Biochemist: The target is the polyketide-8 synthase acyl carrier protein from Pseudonocardiaceae.

Target sequence: MNALVAERSDEIKQLVCRVLEVDAEQVSETDLFIDDLEADSMKMIELLAHLEIEFDVEIDEDELARLVNLRGVYEVLSAALDA

Starting nanobody, numbered sequentially along the chain: QVQLQESGGGLVQAGGSLRLSCAASGTISNIRIGGWYRQAPGKEREFVAAISIRGITEYADSVKGRFTISRDNAKNTVYLQMNSLKPEDTAVYYCAVIVISSRFFDSYDYWGQGTQVTVSS

Structural biologist: Every structure and binding outcome here comes from computation, with nothing measured.

Biochemist: The first trial is R54D, in the nanobody's CDR2. What happens?

Structural biologist: Predicted binding is reduced. The mutation swaps a positive side chain for a short negative one, which may suit this acidic target poorly. Neither version docks reliably, so that is an inference from charge alone.

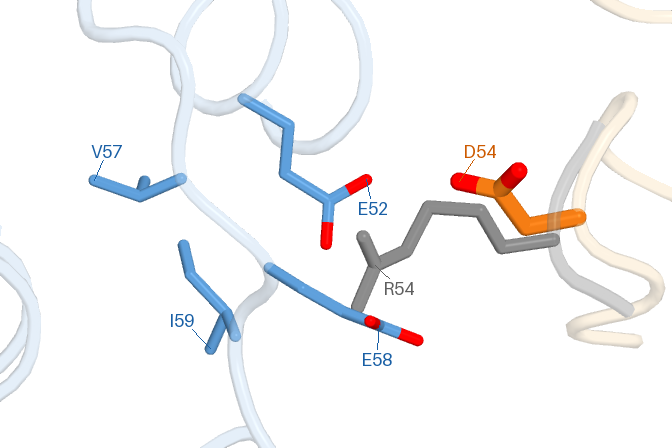
R54D, with the old side chain in gray, the new one in orange, and target residues E52, V57, E58 and I59 in blue. Only one of the repeated predictions is pictured each time, with dashes for its possible hydrogen bonds; only those that persist from model to model count as bonds in the text.

Biochemist: What about R54H?

Structural biologist: It is computed to be unfavorable too, and the binding mode remains uncertain. Histidine is shorter than arginine and mostly neutral, so losing the long positive side chain may be costly even when no acid replaces it.

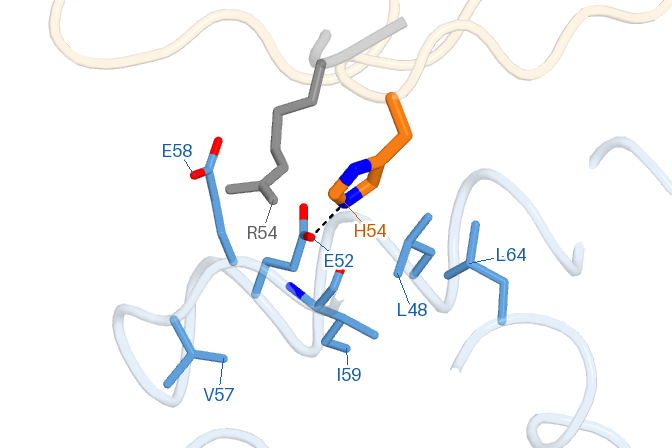
R54H, shown with target residues L48, E52, V57, E58, I59 and L64.

Biochemist: And I51W+R54E+I98F, across CDR2 and CDR3?

Structural biologist: Predicted binding is reduced, so we keep the starting sequence. Two isoleucines become bulky aromatics and the arginine's charge is reversed. With no dependable pose and three simultaneous changes, the cause cannot be assigned.

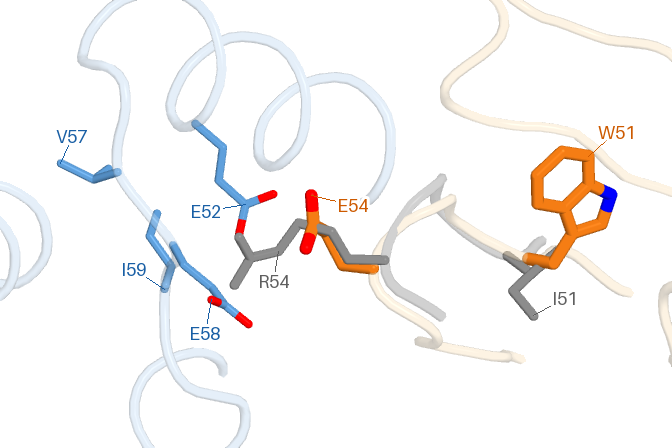
R54E and I51W, shown with target residues E52, V57, E58 and I59.

Biochemist: How does E58L fare, also in CDR2?

Structural biologist: Predicted binding is improved, and this becomes the working design. The nanobody now takes up a defined position, with its L58 resting against the target's S41. Removing a negative charge near the target's largely nonpolar helical surface probably helps, though it need not be leucine that does the job.

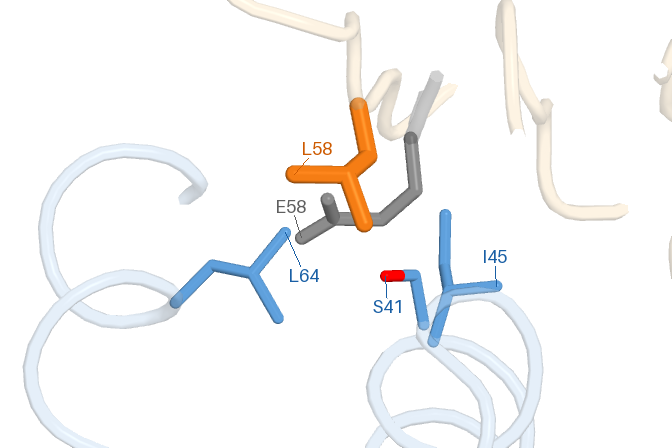
E58L, shown with target residues S41, I45 and L64.

Biochemist: What does the nearby mutation I56M do?

Structural biologist: It is computed to be unfavorable. The nanobody's I56 lies against the target's I45, L48 and E61, whereas the methionine variant no longer docks convincingly. A compact, branched side chain may hold that patch better than a flexible one, so isoleucine stays.

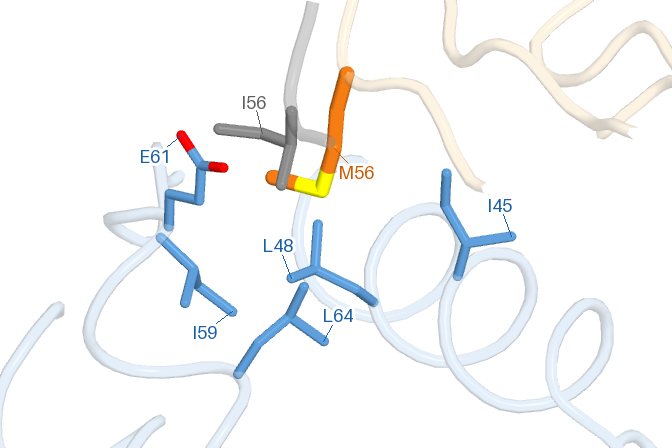
I56M, shown with target residues I45, L48, I59, E61 and L64.

Biochemist: Moving to CDR1, what about R32K?

Structural biologist: Predicted binding is essentially unchanged. Arginine only grazes the target's I53, and lysine makes no lasting contact. The nanobody's I56 also loses its packing against the target's I45, at little apparent cost. We keep arginine.

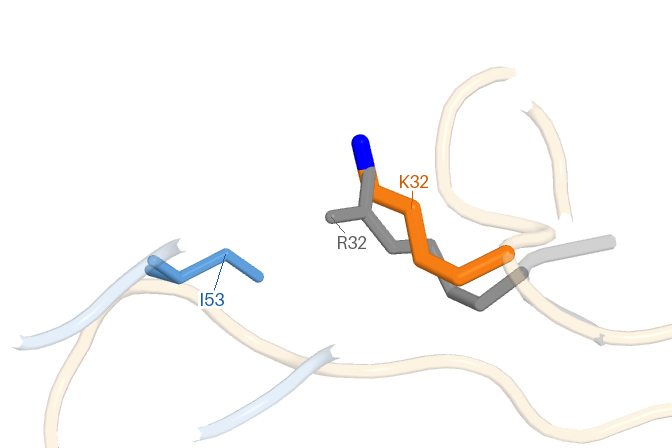
R32K, shown with target residue I53.

Biochemist: And I51V, back in CDR2?

Structural biologist: That also leaves predicted binding about unchanged. Both side chains just brush the target's I45, so the extra carbon of isoleucine seems to contribute little. The mutation is not carried forward.

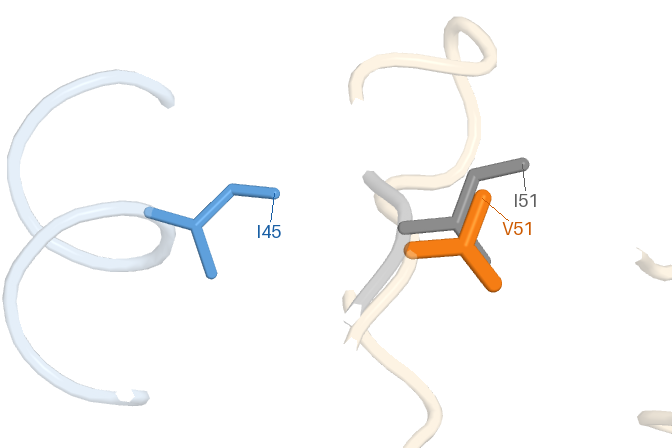
I51V, shown with target residue I45.

Biochemist: What about the same substitution in CDR3, I98V?

Structural biologist: Predicted binding is roughly unchanged. Isoleucine reaches the target's M42 and E46, while the shorter valine keeps only E46. The position appears to tolerate a little trimming, but the working design retains I98.

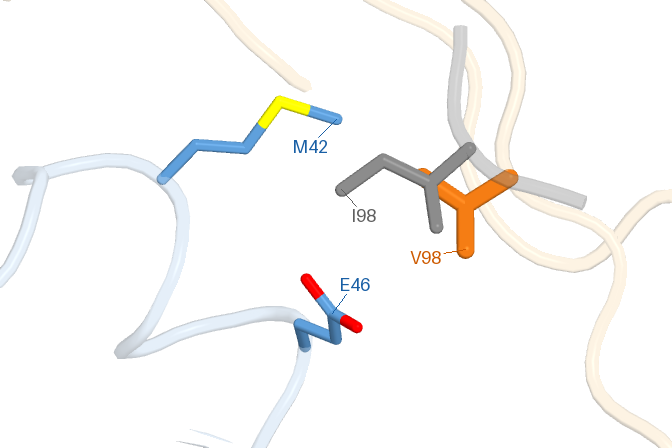
I98V, shown with target residues M42 and E46.

Biochemist: Next is I33V+G35Y+S107R, two mutations in CDR1 and one in CDR3.

Structural biologist: Predicted binding is sharply reduced, and the pose becomes unreliable. In the working design, I33 sits against the target's M42, I45 and E46, G35 lies at the edge of target M42, and S107 hydrogen-bonds to target E46. Trimming the isoleucine could weaken packing, while tyrosine or arginine could crowd the interface. The trial does not separate these possibilities.

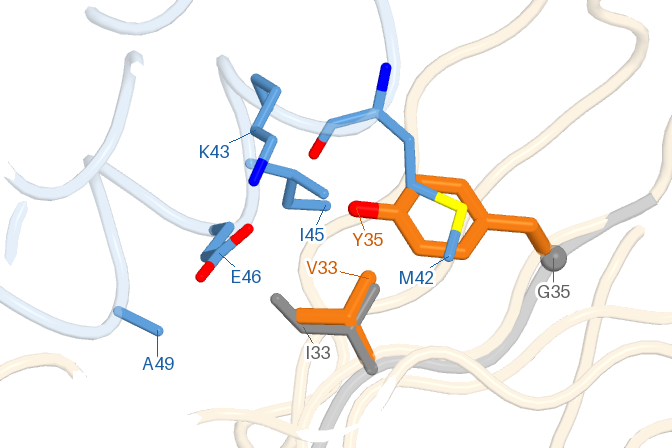
I33V and G35Y, with the variant laid onto the earlier design's pose beside target residues M42, K43, I45, E46 and A49.

Biochemist: How about I28T, in CDR1?

Structural biologist: It is computed to be favorable and joins the working design. Threonine is smaller and more polar than isoleucine, but neither makes a persistent contact with the target, so the contacts do not explain the gain.

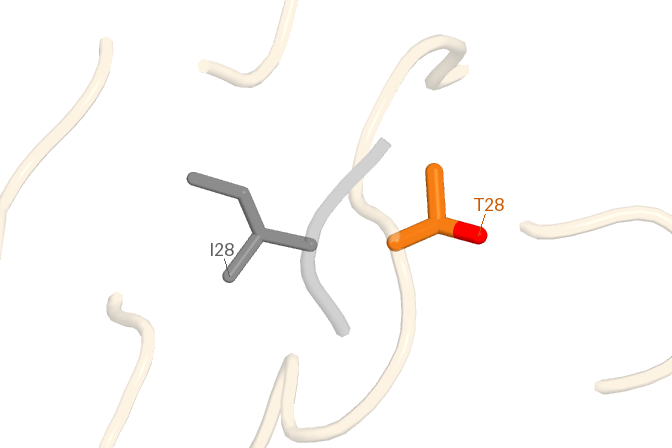
I28T, with the old binder laid onto the new pose and no target residue close enough to draw.

Biochemist: What comes of S52Y+L58F+R103G, in CDR2 and CDR3?

Structural biologist: Predicted binding is improved, and all three are carried forward. Where serine meets the target's I45, tyrosine lies across its L48, A49 and E52 and hydrogen-bonds to that glutamate. A ring with a hydroxyl plausibly suits this mix of nonpolar and acidic surface, though no single mutation can take the credit.

At nanobody position 58, contact moves from the target's L64 to its I45, while position 103 has no stable contact before or after. Elsewhere, the nanobody's I56 trades target L48 for L64, and its Y37 leaves target D40.

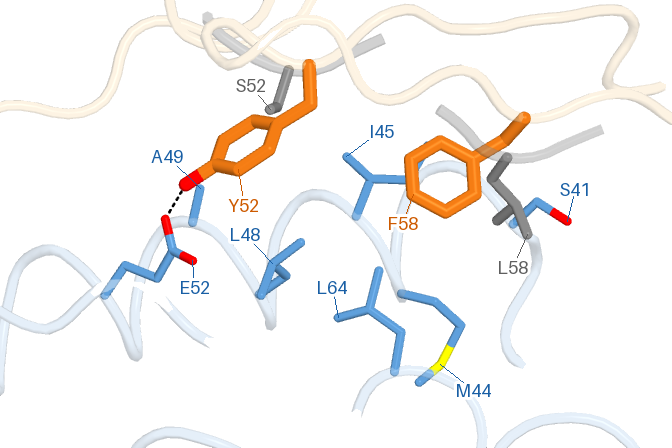
S52Y and L58F, shown with target residues S41, M44, I45, L48, A49, E52 and L64.

Biochemist: Then Y52V+S101D+F105I, in the same two loops?

Structural biologist: The combination is computed to be unfavorable. Valine gives up the tyrosine's packing and hydrogen bond and merely skims the target's I45. Aspartate loses serine's faint contact with target I53. F105 rests on the target's L15 and R18, but isoleucine keeps only R18.

The nanobody's I33, F47 and R54 gain contacts with the target's A49, I45 and E52, respectively, without making up the difference. Losing the aromatic rings is a plausible cause, although the added acid could also matter.

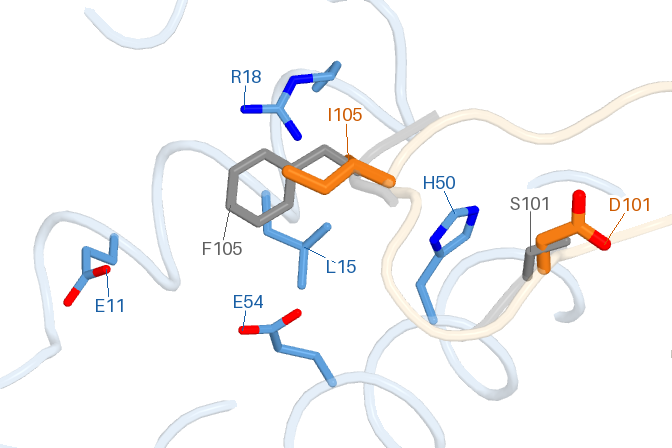
F105I and S101D, shown with target residues E11, L15, R18, H50 and E54.

Biochemist: What about G34S+F58G, in CDR1 and CDR2?

Structural biologist: Predicted binding is improved, giving a new working design. Nanobody position 34 has no consistent contact either way. Position 58 loses its ring against the target's I45, and glycine only brushes target S41 and I45.

The nanobody's I33 and I100 now meet the target's A49, and its G103 backbone hydrogen-bonds to target E54. Meanwhile its Y37 and A50 leave target M42, and its I56 leaves target E61. Removing the ring may let the nanobody settle differently along the helix, but the serine could contribute as well.

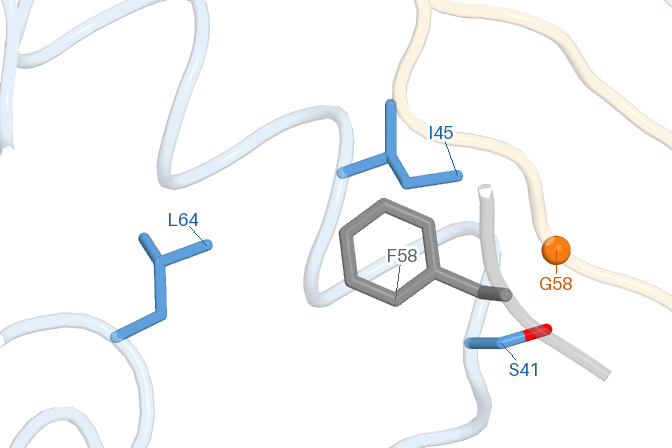
F58G, shown with target residues S41, I45 and L64.

Biochemist: How does F104E do, in CDR3?

Structural biologist: Predicted binding is about unchanged, despite the swap of a ring for an acid. Either side chain has only marginal contact with the target's E54, which may explain the tolerance. The nanobody's I56 gains packing against target L64, but we stay with F104.

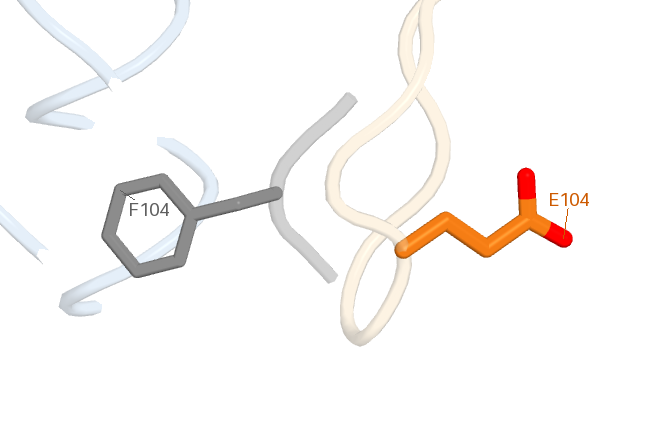
F104E, with the old binder laid onto the new pose and no target residue close enough to draw.

Biochemist: And Y52V+I56L+G103R, across CDR2 and CDR3?

Structural biologist: This is computed to be strongly unfavorable, with no trustworthy pose left. It removes the tyrosine that spans the target's I45, L48, A49 and E52 and hydrogen-bonds to the last. It also replaces I56, lightly touching target I45, L48 and L64, and the glycine whose backbone bonds to target E54. Both trials containing Y52V fare poorly, which suggests the tyrosine matters, although neither isolates it.

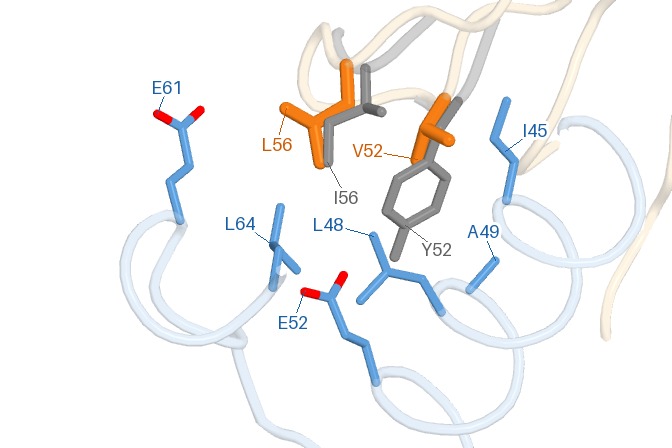
Y52V and I56L, shown with target residues I45, L48, A49, E52, E61 and L64.

Biochemist: What about Y59L+F104Y, again in CDR2 and CDR3?

Structural biologist: Predicted binding stays essentially unchanged. Before and after, nanobody position 59 grazes the target's S41 and position 104 grazes its E54, so both look peripheral. The nanobody's R54 picks up contact with target E52, but neither mutation is kept.

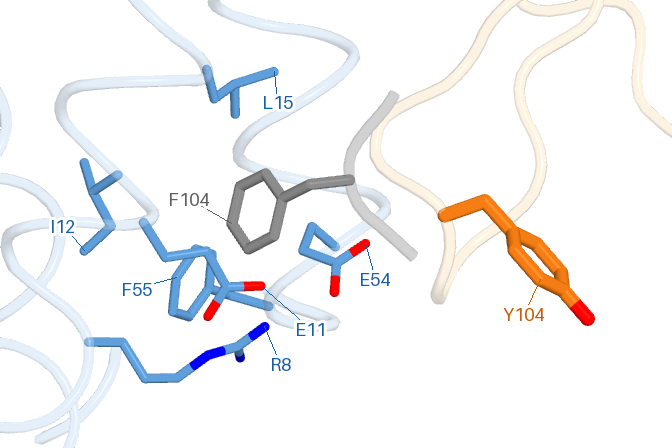
F104Y, shown with target residues R8, E11, I12, L15, E54 and F55.

Biochemist: And G58Y+Y59K+F104L?

Structural biologist: Predicted binding is reduced, even though contacts are added. The new tyrosine leans on the target's I45, while lysine loses the light touch on its S41. Leucine meets target E11 and E54 and makes a backbone hydrogen bond to target H50. The nanobody's Y37 and I56 gain packing with target M42 and L64, and its S107 hydrogen-bonds to target E46.

Those contacts do not account for the decline. Restoring a ring at nanobody position 58 may undo the earlier adjustment, but the other mutations could be responsible.

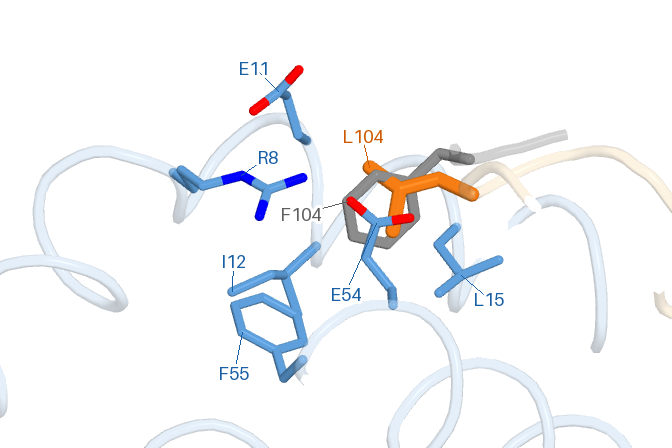
F104L, shown with target residues R8, E11, I12, L15, E54 and F55.

Biochemist: What does D106E do, in CDR3?

Structural biologist: It is computed to be favorable, and we keep it. Aspartate has no sustained contact, while glutamate, one carbon longer with the same charge, just reaches the target's H50. The nanobody's F104 gains a backbone hydrogen bond to target E54, and its F105 now rests against target H50. The benefit may come mainly from how the neighboring loop residues sit.

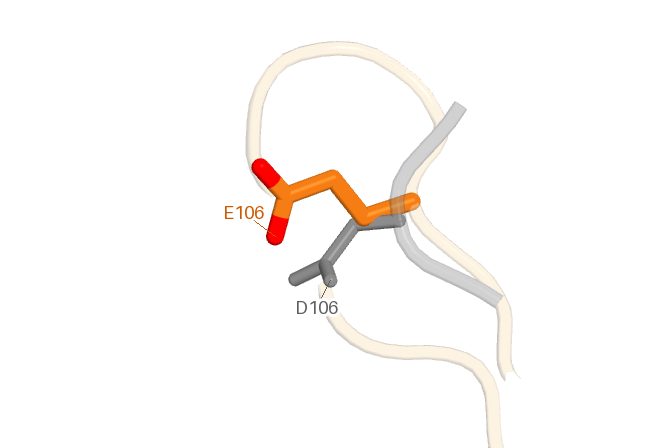
D106E, with no target residue close enough to draw.

Biochemist: Which design is best overall?

Structural biologist: The working design after that trial, which differs from the start by I28T+G34S+S52Y+E58G+R103G+D106E. Its predicted binding is greatly improved, and its interface is modelled with confidence.

Final sequence: QVQLQESGGGLVQAGGSLRLSCAASGTTSNIRISGWYRQAPGKEREFVAAIYIRGITGYADSVKGRFTISRDNAKNTVYLQMNSLKPEDTAVYYCAVIVISSGFFESYDYWGQGTQVTVSS

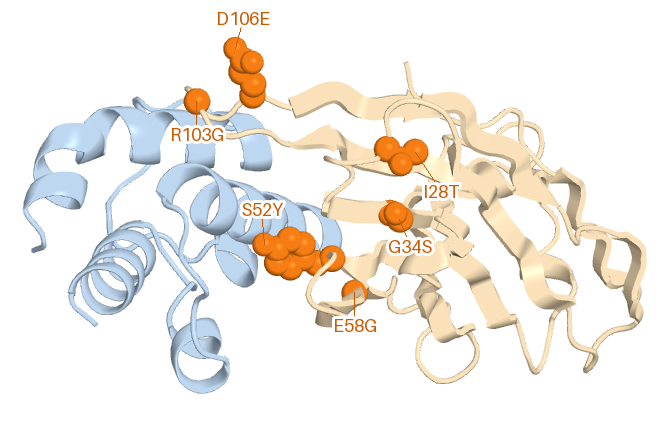
The final complex, with the target in pale blue, the binder in pale orange, and side chains that differ from the start as orange spheres.

Biochemist: So what does this target want from a binder?

Structural biologist: The predictions favor nonpolar side chains along the target helix running from M42 to I53. The nanobody's I33 covers target M42, I45, E46 and A49, with its I98 and framework F47 also meeting M42. Its I100 covers target A49, H50 and I53, and its R32 and S102 add to the packing on I53.

Polar partners suit the acidic border. The nanobody's Y52 lays its ring along the helix and hydrogen-bonds to target E52. Its R54 forms salt bridges with target E52 and E58 and bonds to the backbone of target I59, which fits the poor showing of every replacement tried.

In CDR3, the predictions favor an aromatic F105 against the target's E11, L15, H50, E54 and F55, with backbone hydrogen bonds to target R18 and E54. The backbones of nanobody G103 and F104 also bond to target E54, and glutamate is preferred over aspartate at nanobody position 106. The side chain at 104 appears more forgiving.

On the nanobody, the predictions argue against an acid or histidine at 54, methionine at 56 and glutamate at 58. More tentatively, because the evidence comes from combined mutations, they favor keeping 58 small, avoiding bulk at 35 and 107, and preserving the rings at 52 and 105.